# Designing a minibinder for a tail fiber assembly protein

Target, tail fiber assembly protein: MSDFNYSFSPSNCAFYANTLKETYYAPANDWPSDAFEVSDDVTNEFTAQPPNGKKLGVVDGLPVWIDVPPPTQEELTAENELIKCRLRTVADAEIAWRQDAVETGIASGEETAVLAEWKKYRVLLMRVDTAKPEWPTVPDVQAS

Starting binder: PRRYRLELYRRGSDVPVRTDELDGIEDADYRVVALGWQQRLRRAGTLFLYRVIVRDLSDNTVYDGYIRPV

In silico complex, binder last:
């Protein structure tokens, strides 16, 4: 005679919809053995947008809001590696067509000067230590 | 009844690595499922490599933002 719509798994720190158990979760073998029924109010509270600086956690088998820890050094370095890769891709593109213009003899004076700035930028960018980044200034490229 | 499609992308790719469809469900249920995908990735330590997208198939509205902690 249970009217619970949701369950919570402490080990997965996640909520599950009871009406989807047989049609969605069980066929995928995704219904955790430690799931227990919880009220709609508990589910609605902890599946809403977290309070500022909080994330979902588990204390004594129950959902609670816990503080978001500062990122680890490994997480910061990984994000900086992605930033460096994206910045390199932009620099490569800005260099490539300007280099073509110089090599074919149709580059303007401004295109030639901006090319030199992008080449300097790319060199400095490759030297950035992603664990302690000091990003070079992106060239101002709006040549007319 | 609402129909939703959950799509999982590796960041930088526009080809999903997983899709699931949820038909005839309550609005809160799709959020619960999407948050569950996010939590599985977090526990595996791989959350930062992925994007979870929810698409409302009734009007093609797209929801993004379930992957990142606030």
């Amino acid at each position: 005679m249970s009217d619970f719509n949701y369950s919570f798994s402490p080990s997965n720190c996640a909520f599950y919809a009871n009406t989807l158990k047989e049609t969605y979760y069980a066929p995928a073998n995704d219904w955790p053995s430690d799931a227990f029924e919880v009220s709609d109010d508990v589910t609605n509270e902890f599946t809403a947008q977290p309070p500022n600086g909080k994330k979902l956690g588990v204390v004594d088998g129950l959902p609670v809001w816990i503080d978001v820890p500062p990122p680890t050094q490994e997480e910061l370095t990984a994000e900086n590696e992605l930033i460096k890769c994206r910045l390199r891709t932009v620099a490569d593109a800005e260099i490539a067509w300007r280099q073509d213009a110089v090599e074919t003899g149709i580059a303007s004076g401004e295109e030639t000067a901006v090319l030199a700035e992008w080449k300097k930028y790319r060199v400095l960018l490759m030297r950035v230590d992603t664990a302690k980044p000091e990003w070079p200034t992106v060239p101002d490229v709006q040549a007319s | 009844p609402r129909r939703y499609r959950l799509e999982l992308y590796r960041r930088g790719s526009d080809v999903p690595v997983r899709t699931d469809e949820l038909d005839g469900i309550e609005d809160a249920d799709y959020r619960v499922v999407a948050l569950g995908w996010q939590q599985r990735l977090r526990r595996a330590g791989t959350l930062f490599l992925y994007r979870v997208i929810v698409r409302d198939l009734s009007d093609n509205t797209v929801y993004d933002g379930y992957i990142r902690p606030v």

All structures and binding effects described here are predicted by computer, not measured.

## The binder's first helix

D29N+Q39E likely makes the binder much looser than the starting sequence, which serves as the working design. Both changes lie in the first helix, where Asp29 hydrogen-bonds to target Tyr6 and rests on target Ala17, while Gln39 bonds to the backbone of target Cys13 and lies against target Ala14. One change removes a negative charge and the other adds one, and no reliable pose emerges.

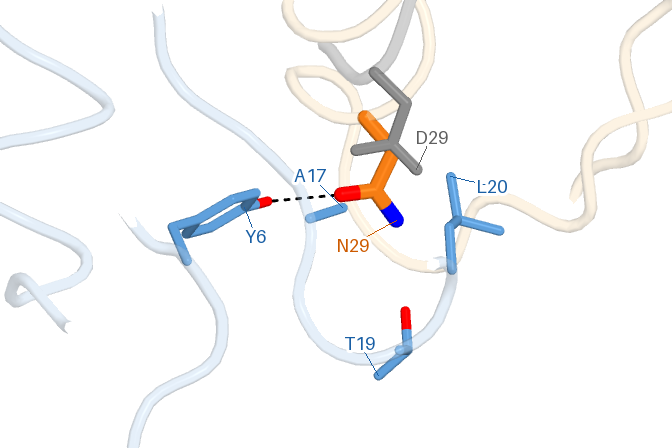
D29N near target Tyr6 and Ala17, with the old side chain gray, the new one orange and target residues blue. Throughout, dashed lines are the polar contacts of just the one model drawn; the description keeps to bonds found in a majority of the models.

With Q39R+R40Q, the binder is expected to bind less tightly. Arg39 touches target Asn12 but gives up the backbone bond, and the salt bridge from binder Arg40 to target Asp30 becomes a neutral hydrogen bond. Either loss could account for the decline.

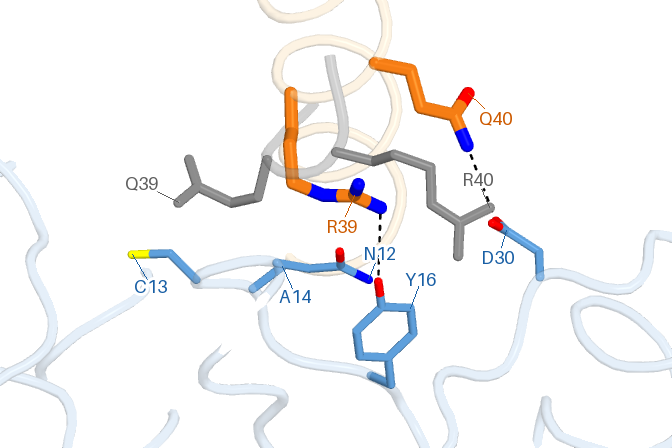
Q39R+R40Q near target Asn12, Cys13 and Asp30.

Predicted affinity falls sharply following Q39Y+R43S. A bulky ring replaces the binder's flexible Gln39, and serine may be too short to reach target Asn12 as Arg43 does. The binder finds no convincing placement.

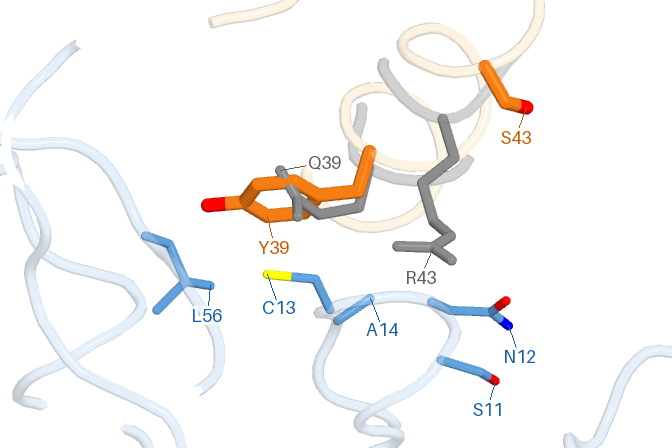
Q39Y+R43S near target Asn12, Cys13 and Ala14.

D29N+G36K likely loosens binding greatly, and again the pose is uncertain. Binder Gly36 just grazes target Ala14, so a lysine there may crowd the helix against the target's strand, although the charge lost at binder position 29 could also contribute.

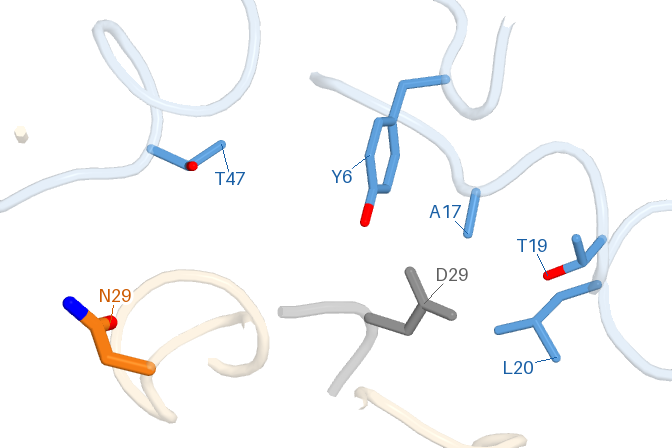
D29N laid onto the earlier pose, near target Tyr6 and Ala17.

With D29N+Q39K, weaker binding is expected. Asn29 keeps the bond to target Tyr6 and the contact with Ala17, so an amide can fit here. Lys39 lies against target Cys13 without bonding to its backbone. That missing bond and the loss of Asp29's charge are both plausible costs.

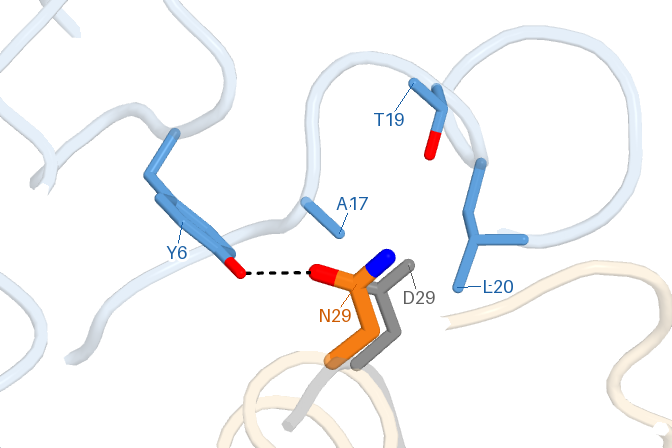
D29N beside target Tyr6 and Ala17.

Computed affinity drops steeply following D29I+Q39V, and no dependable pose remains. Neither new side chain can hydrogen-bond to target Tyr6 or Cys13, and both branch close to the backbone, a shape that helices tend to disfavor.

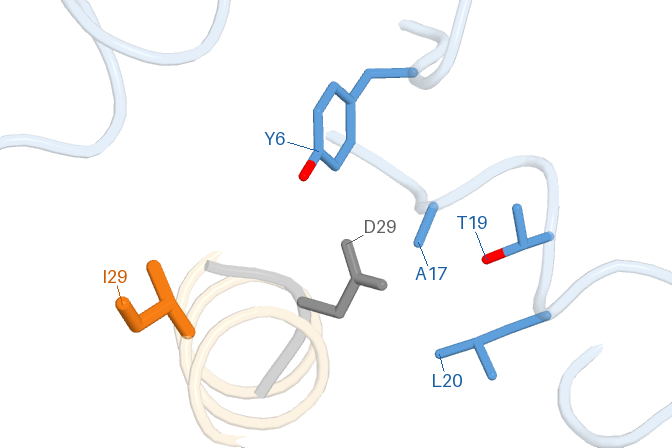
D29I laid onto the earlier pose, near target Tyr6 and Ala17.

D29Y+W37Y likely gives a far looser binder. In the working design, Trp37 hydrogen-bonds to target Tyr24. Tyrosine would put its polar group elsewhere, and a ring at binder position 29 needs much more room than aspartate. With no clear pose, these explanations remain tentative.

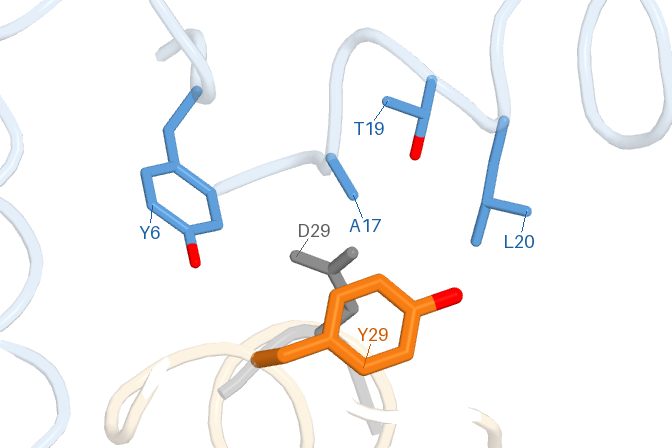
D29Y near target Tyr6 and Ala17.

With V32F+R40P, the binder is expected to bind much less tightly, and its placement is unresolved. Binder Val32 nestles against target Tyr6, Phe15 and Tyr16, a hydrophobic patch that phenylalanine may overfill. Proline removes the salt bridge to target Asp30 and may also kink the helix.

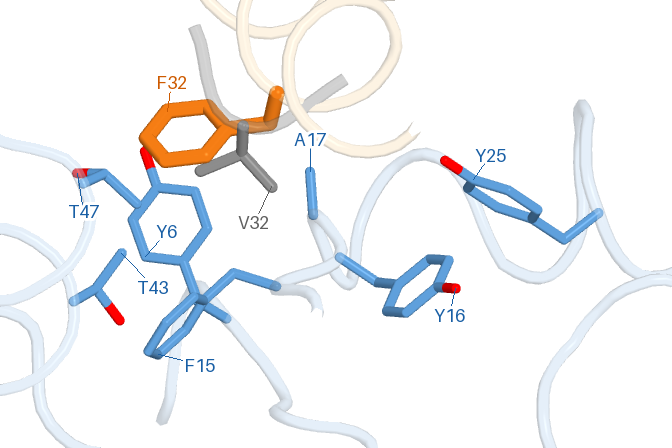
V32F among target Tyr6, Phe15 and Tyr16.

## The helix and its neighboring strand and loops

Predicted affinity is about maintained following R43T+V70W. Thr43 bonds to the backbone of target Asn12, where arginine only rests against that residue. At the binder's C-terminus, Trp70 covers target Pro50 and Lys55, while valine only brushes the surface. Binder Gln39 and Arg40 also gain contacts, yet these additions bring no net benefit, and the changes are not kept.

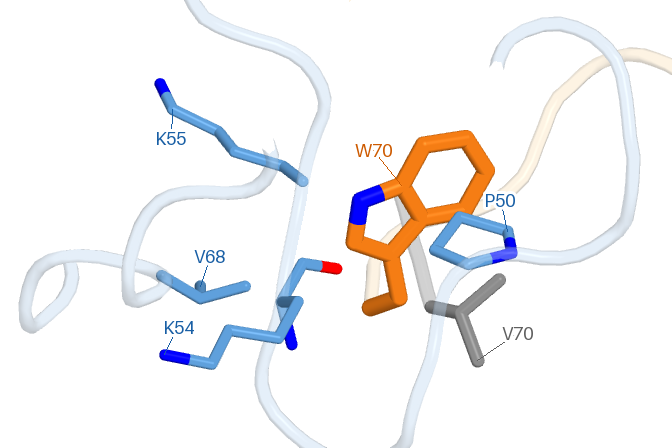
V70W beside target Pro50 and Lys55.

R18E+V32D likely makes the binder much looser, with no credible pose. Aspartate would bury a charge in the aromatic patch that binder Val32 occupies. Arg18, on the binder's second strand, only skims target Tyr24 and Asp30, but a glutamate there could repel the latter.

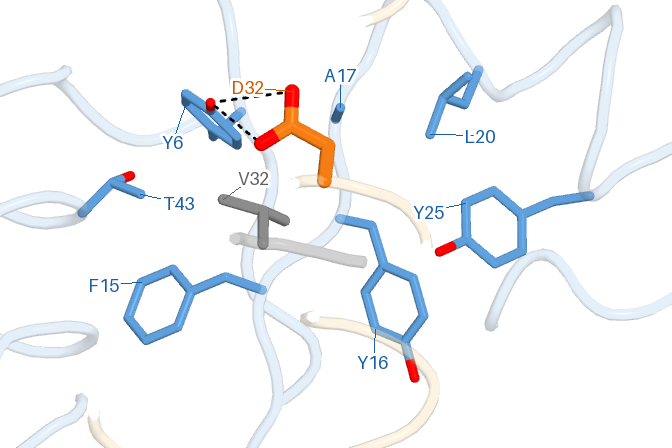
V32D among target Tyr6, Phe15 and Tyr16.

With L22Q+D29Q, far weaker binding is expected. Gln22, on the second strand, still meets target Tyr24, though with a more polar surface than leucine. Gln29 bonds to target Thr19 instead of Tyr6. The binder shifts, and a new salt bridge from its Arg68 to target Glu79 apparently cannot offset the losses, which include Gln39's backbone bond.

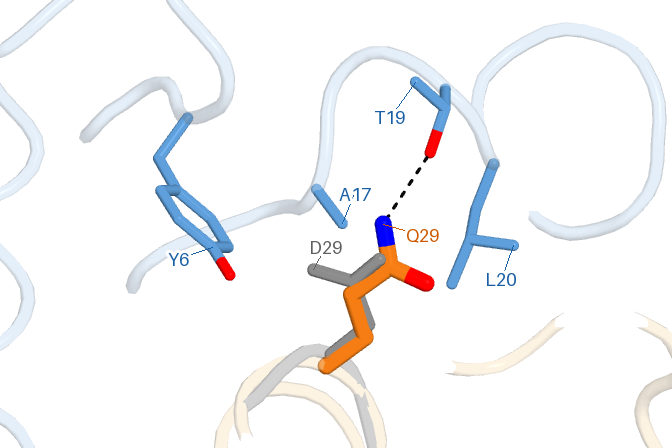
D29Q near target Tyr6, Ala17 and Thr19.

Computed affinity increases following I25R+V70Q. In the loop before the helix, Ile25 scarcely reaches target Leu20, whereas the longer, polar Arg25 hydrogen-bonds to target Asn5 and lies against Thr19. Gln70, like valine, makes only glancing contact. The new bond is a plausible source of the gain, though neither change is tested alone. Both enter the working design.

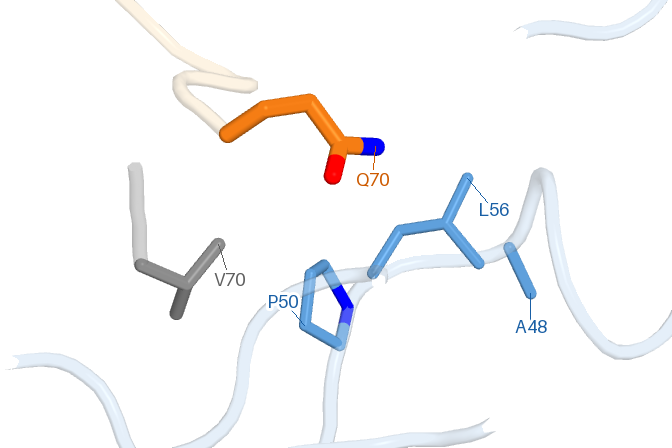
V70Q near target Ala48, Pro50 and Leu56, with the old binder laid onto the new pose.

A28E+D29E likely leaves the binder neither tighter nor looser, and is not adopted. Glu28, like alanine, only grazes target Tyr6. Glu29 trades the Tyr6 bond for one to target Thr19, as Gln29 does, but keeps the negative charge. That charge may matter more than the exact partner, although the companion changes differ. Elsewhere, binder Arg31 settles against target Thr47, and binder Arg43 loses a bond to target Asn12.

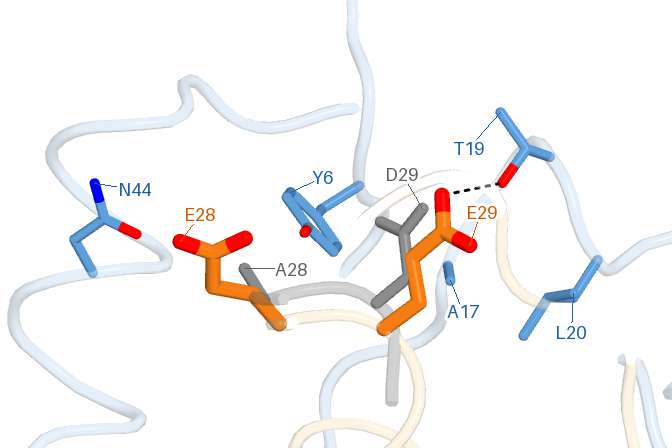
A28E+D29E near target Tyr6, Ala17 and Thr19.

## Around target Thr47 and Tyr24

With D23E+R68F, the binder is expected to hold less tightly. Aspartate and glutamate at binder position 23 both have only marginal contact with target Leu20. The clearer loss is in the binder's tail, where Arg68 bonds to the backbone of target Thr47. Phenylalanine has no side-chain donor and makes no lasting contact.

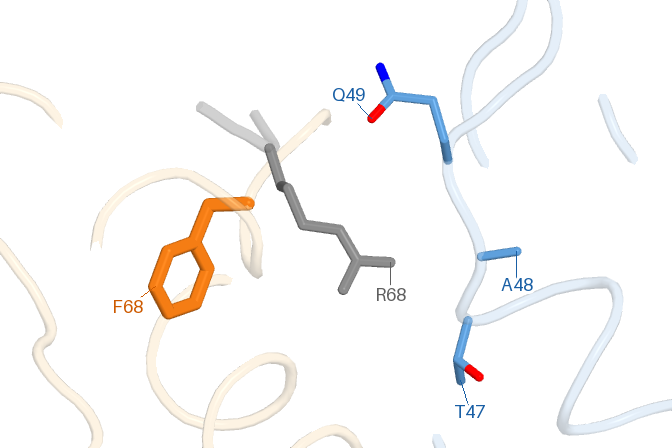
R68F near target Thr47, Ala48 and Gln49.

Predicted affinity decreases greatly following D29S+R31Q, and the pose becomes unreliable. Both helix side chains become shorter and neutral, which may put target Tyr6 and Thr47, their respective hydrogen-bond partners, out of reach.

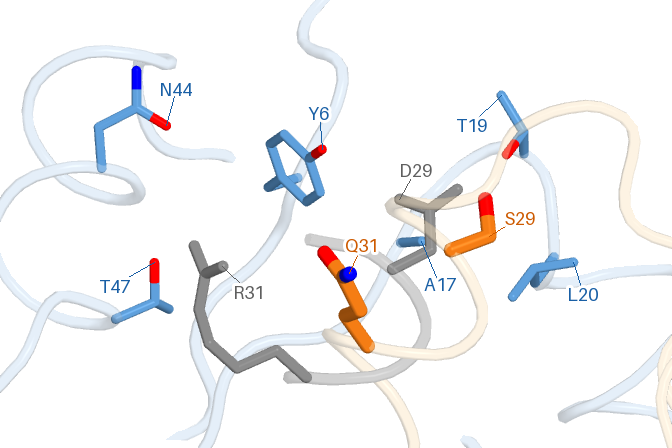
D29S+R31Q near target Tyr6, Asn44 and Thr47.

D20N+R31K likely makes the binder looser. Asp20, on the second strand, both hydrogen-bonds to target Tyr24 and lies against it, but asparagine hardly touches it. A carboxylate is generally the better acceptor for a tyrosine hydroxyl. Lys31 still bonds to target Thr47, through its backbone, so the strand shows the more evident loss.

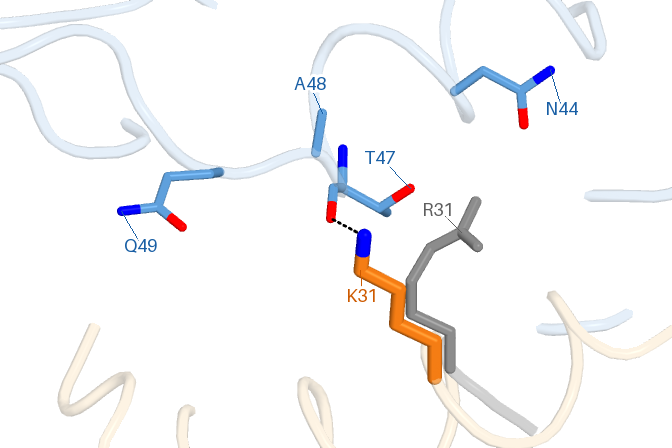
R31K near target Asn44 and Thr47.

## The edges of the interface

With R11K+R43P, much weaker binding is expected. Arg11, in a binder loop, rests on target Leu82, while Arg43 now bonds to target Asn12 and the backbone of Ser11. Neither replacement keeps a stable contact, and the binder shifts. Since threonine is tolerated at position 43 in an earlier pair, proline may hurt by distorting the helix and offering no donor.

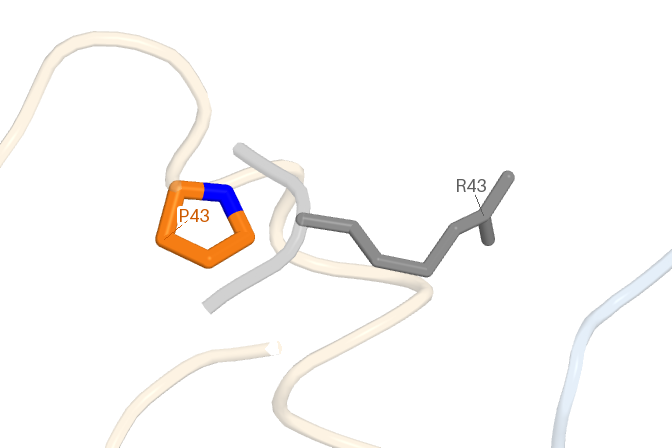
R43P, with the old binder laid onto the new pose and no target residue close enough to be drawn.

Computed affinity falls markedly following R2E+Q39R. Position 2, on the binder's first strand, has no persistent target contact with either side chain. Arg39 touches target Cys13 but loses glutamine's contact with Ala14, and the pose moves. The larger side chain may fit poorly, but the contacts alone do not explain so large a drop.

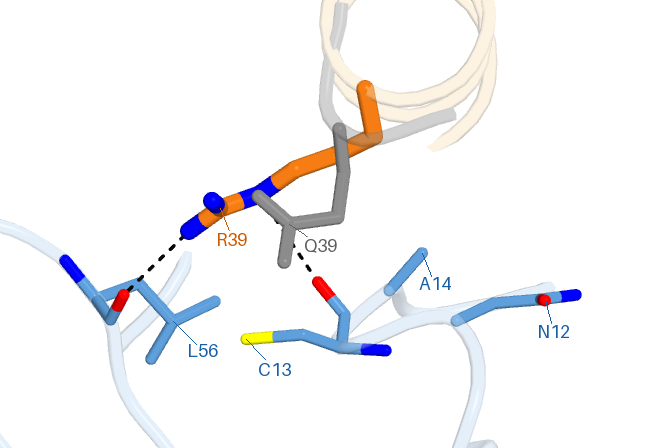
Q39R near target Cys13 and Ala14.

L22I+P69R likely makes the binder tighter. Ile22 keeps leucine's contact with target Tyr24 and adds target Leu20, and its branched shape suits a strand. In the tail, Arg69 is as peripheral as proline, only brushing target Gln49. Binder Arg31 gains contact with target Thr47, while binder Asp29 leaves target Ala17. Broader hydrophobic contact may explain the gain, although the two effects cannot be separated. Both changes are kept.

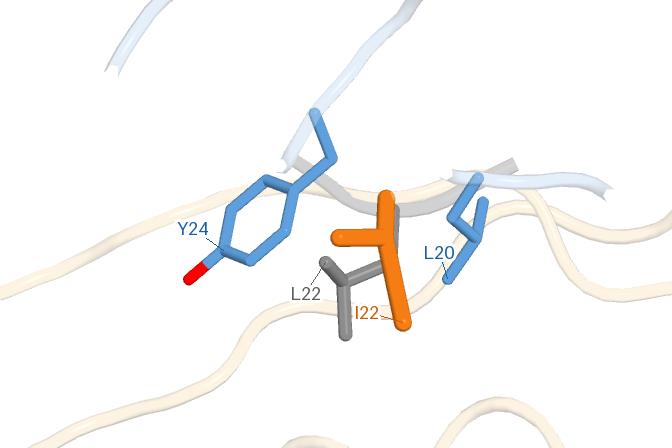
L22I beside target Leu20 and Tyr24.

## What the target wants from a binder

The best design overall carries L22I+I25R+P69R+V70Q. It is predicted to bind far more tightly than the starting binder, with a confidently modelled interface.

Final binder: PRRYRLELYRRGSDVPVRTDEIDGREDADYRVVALGWQQRLRRAGTLFLYRVIVRDLSDNTVYDGYIRRQ

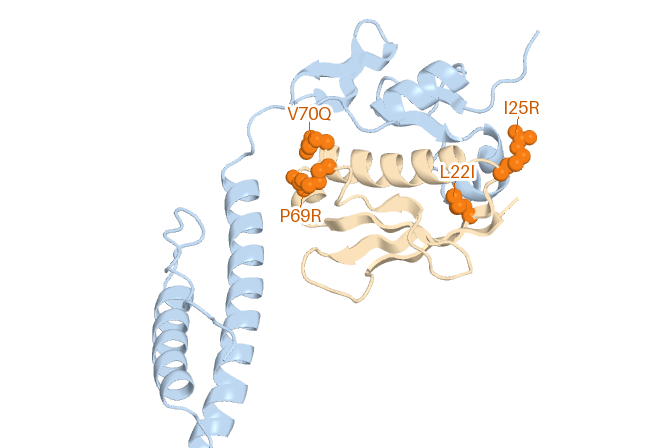
The whole final complex, with the target pale blue, the binder pale orange and the side chains that differ from the start as orange spheres.

The predictions favor a helix with a compact hydrophobic center. Binder Val32 sits against target Tyr6, Phe15, Tyr16 and Ala17, and binder Leu35 against target Thr47. Target Tyr24 gathers a second cluster, with nonpolar contact from binder Ile22 and Val33 and hydrogen bonds from binder Asp20 and Trp37.

Around these, the predictions favor well-placed polar groups: an acid at binder position 29 near target Tyr6, glutamine at 39 along target Asn12 to Ala14, and arginine at 40 opposite target Asp30. Binder Arg31 and Arg68 bond to target Thr47, and binder Arg43 to target Asn12. At the edge, binder Arg11 pairs with target Glu79 and rests on Leu82, while binder Phe48 lies on the same target helix. Binder Arg25, Arg69 and Gln70 arrive with predicted gains but are not among the final complex's main contacts, so their roles are less certain.

The predictions disfavor bulk or charge at binder position 32, a large residue at 36, proline in the helix, neutral replacements for Asp20 or Asp29, replacing Gln39, and losing the hydrogen-bond donor at 68. Every change is made as one of a pair, so each preference is an inference from combined effects.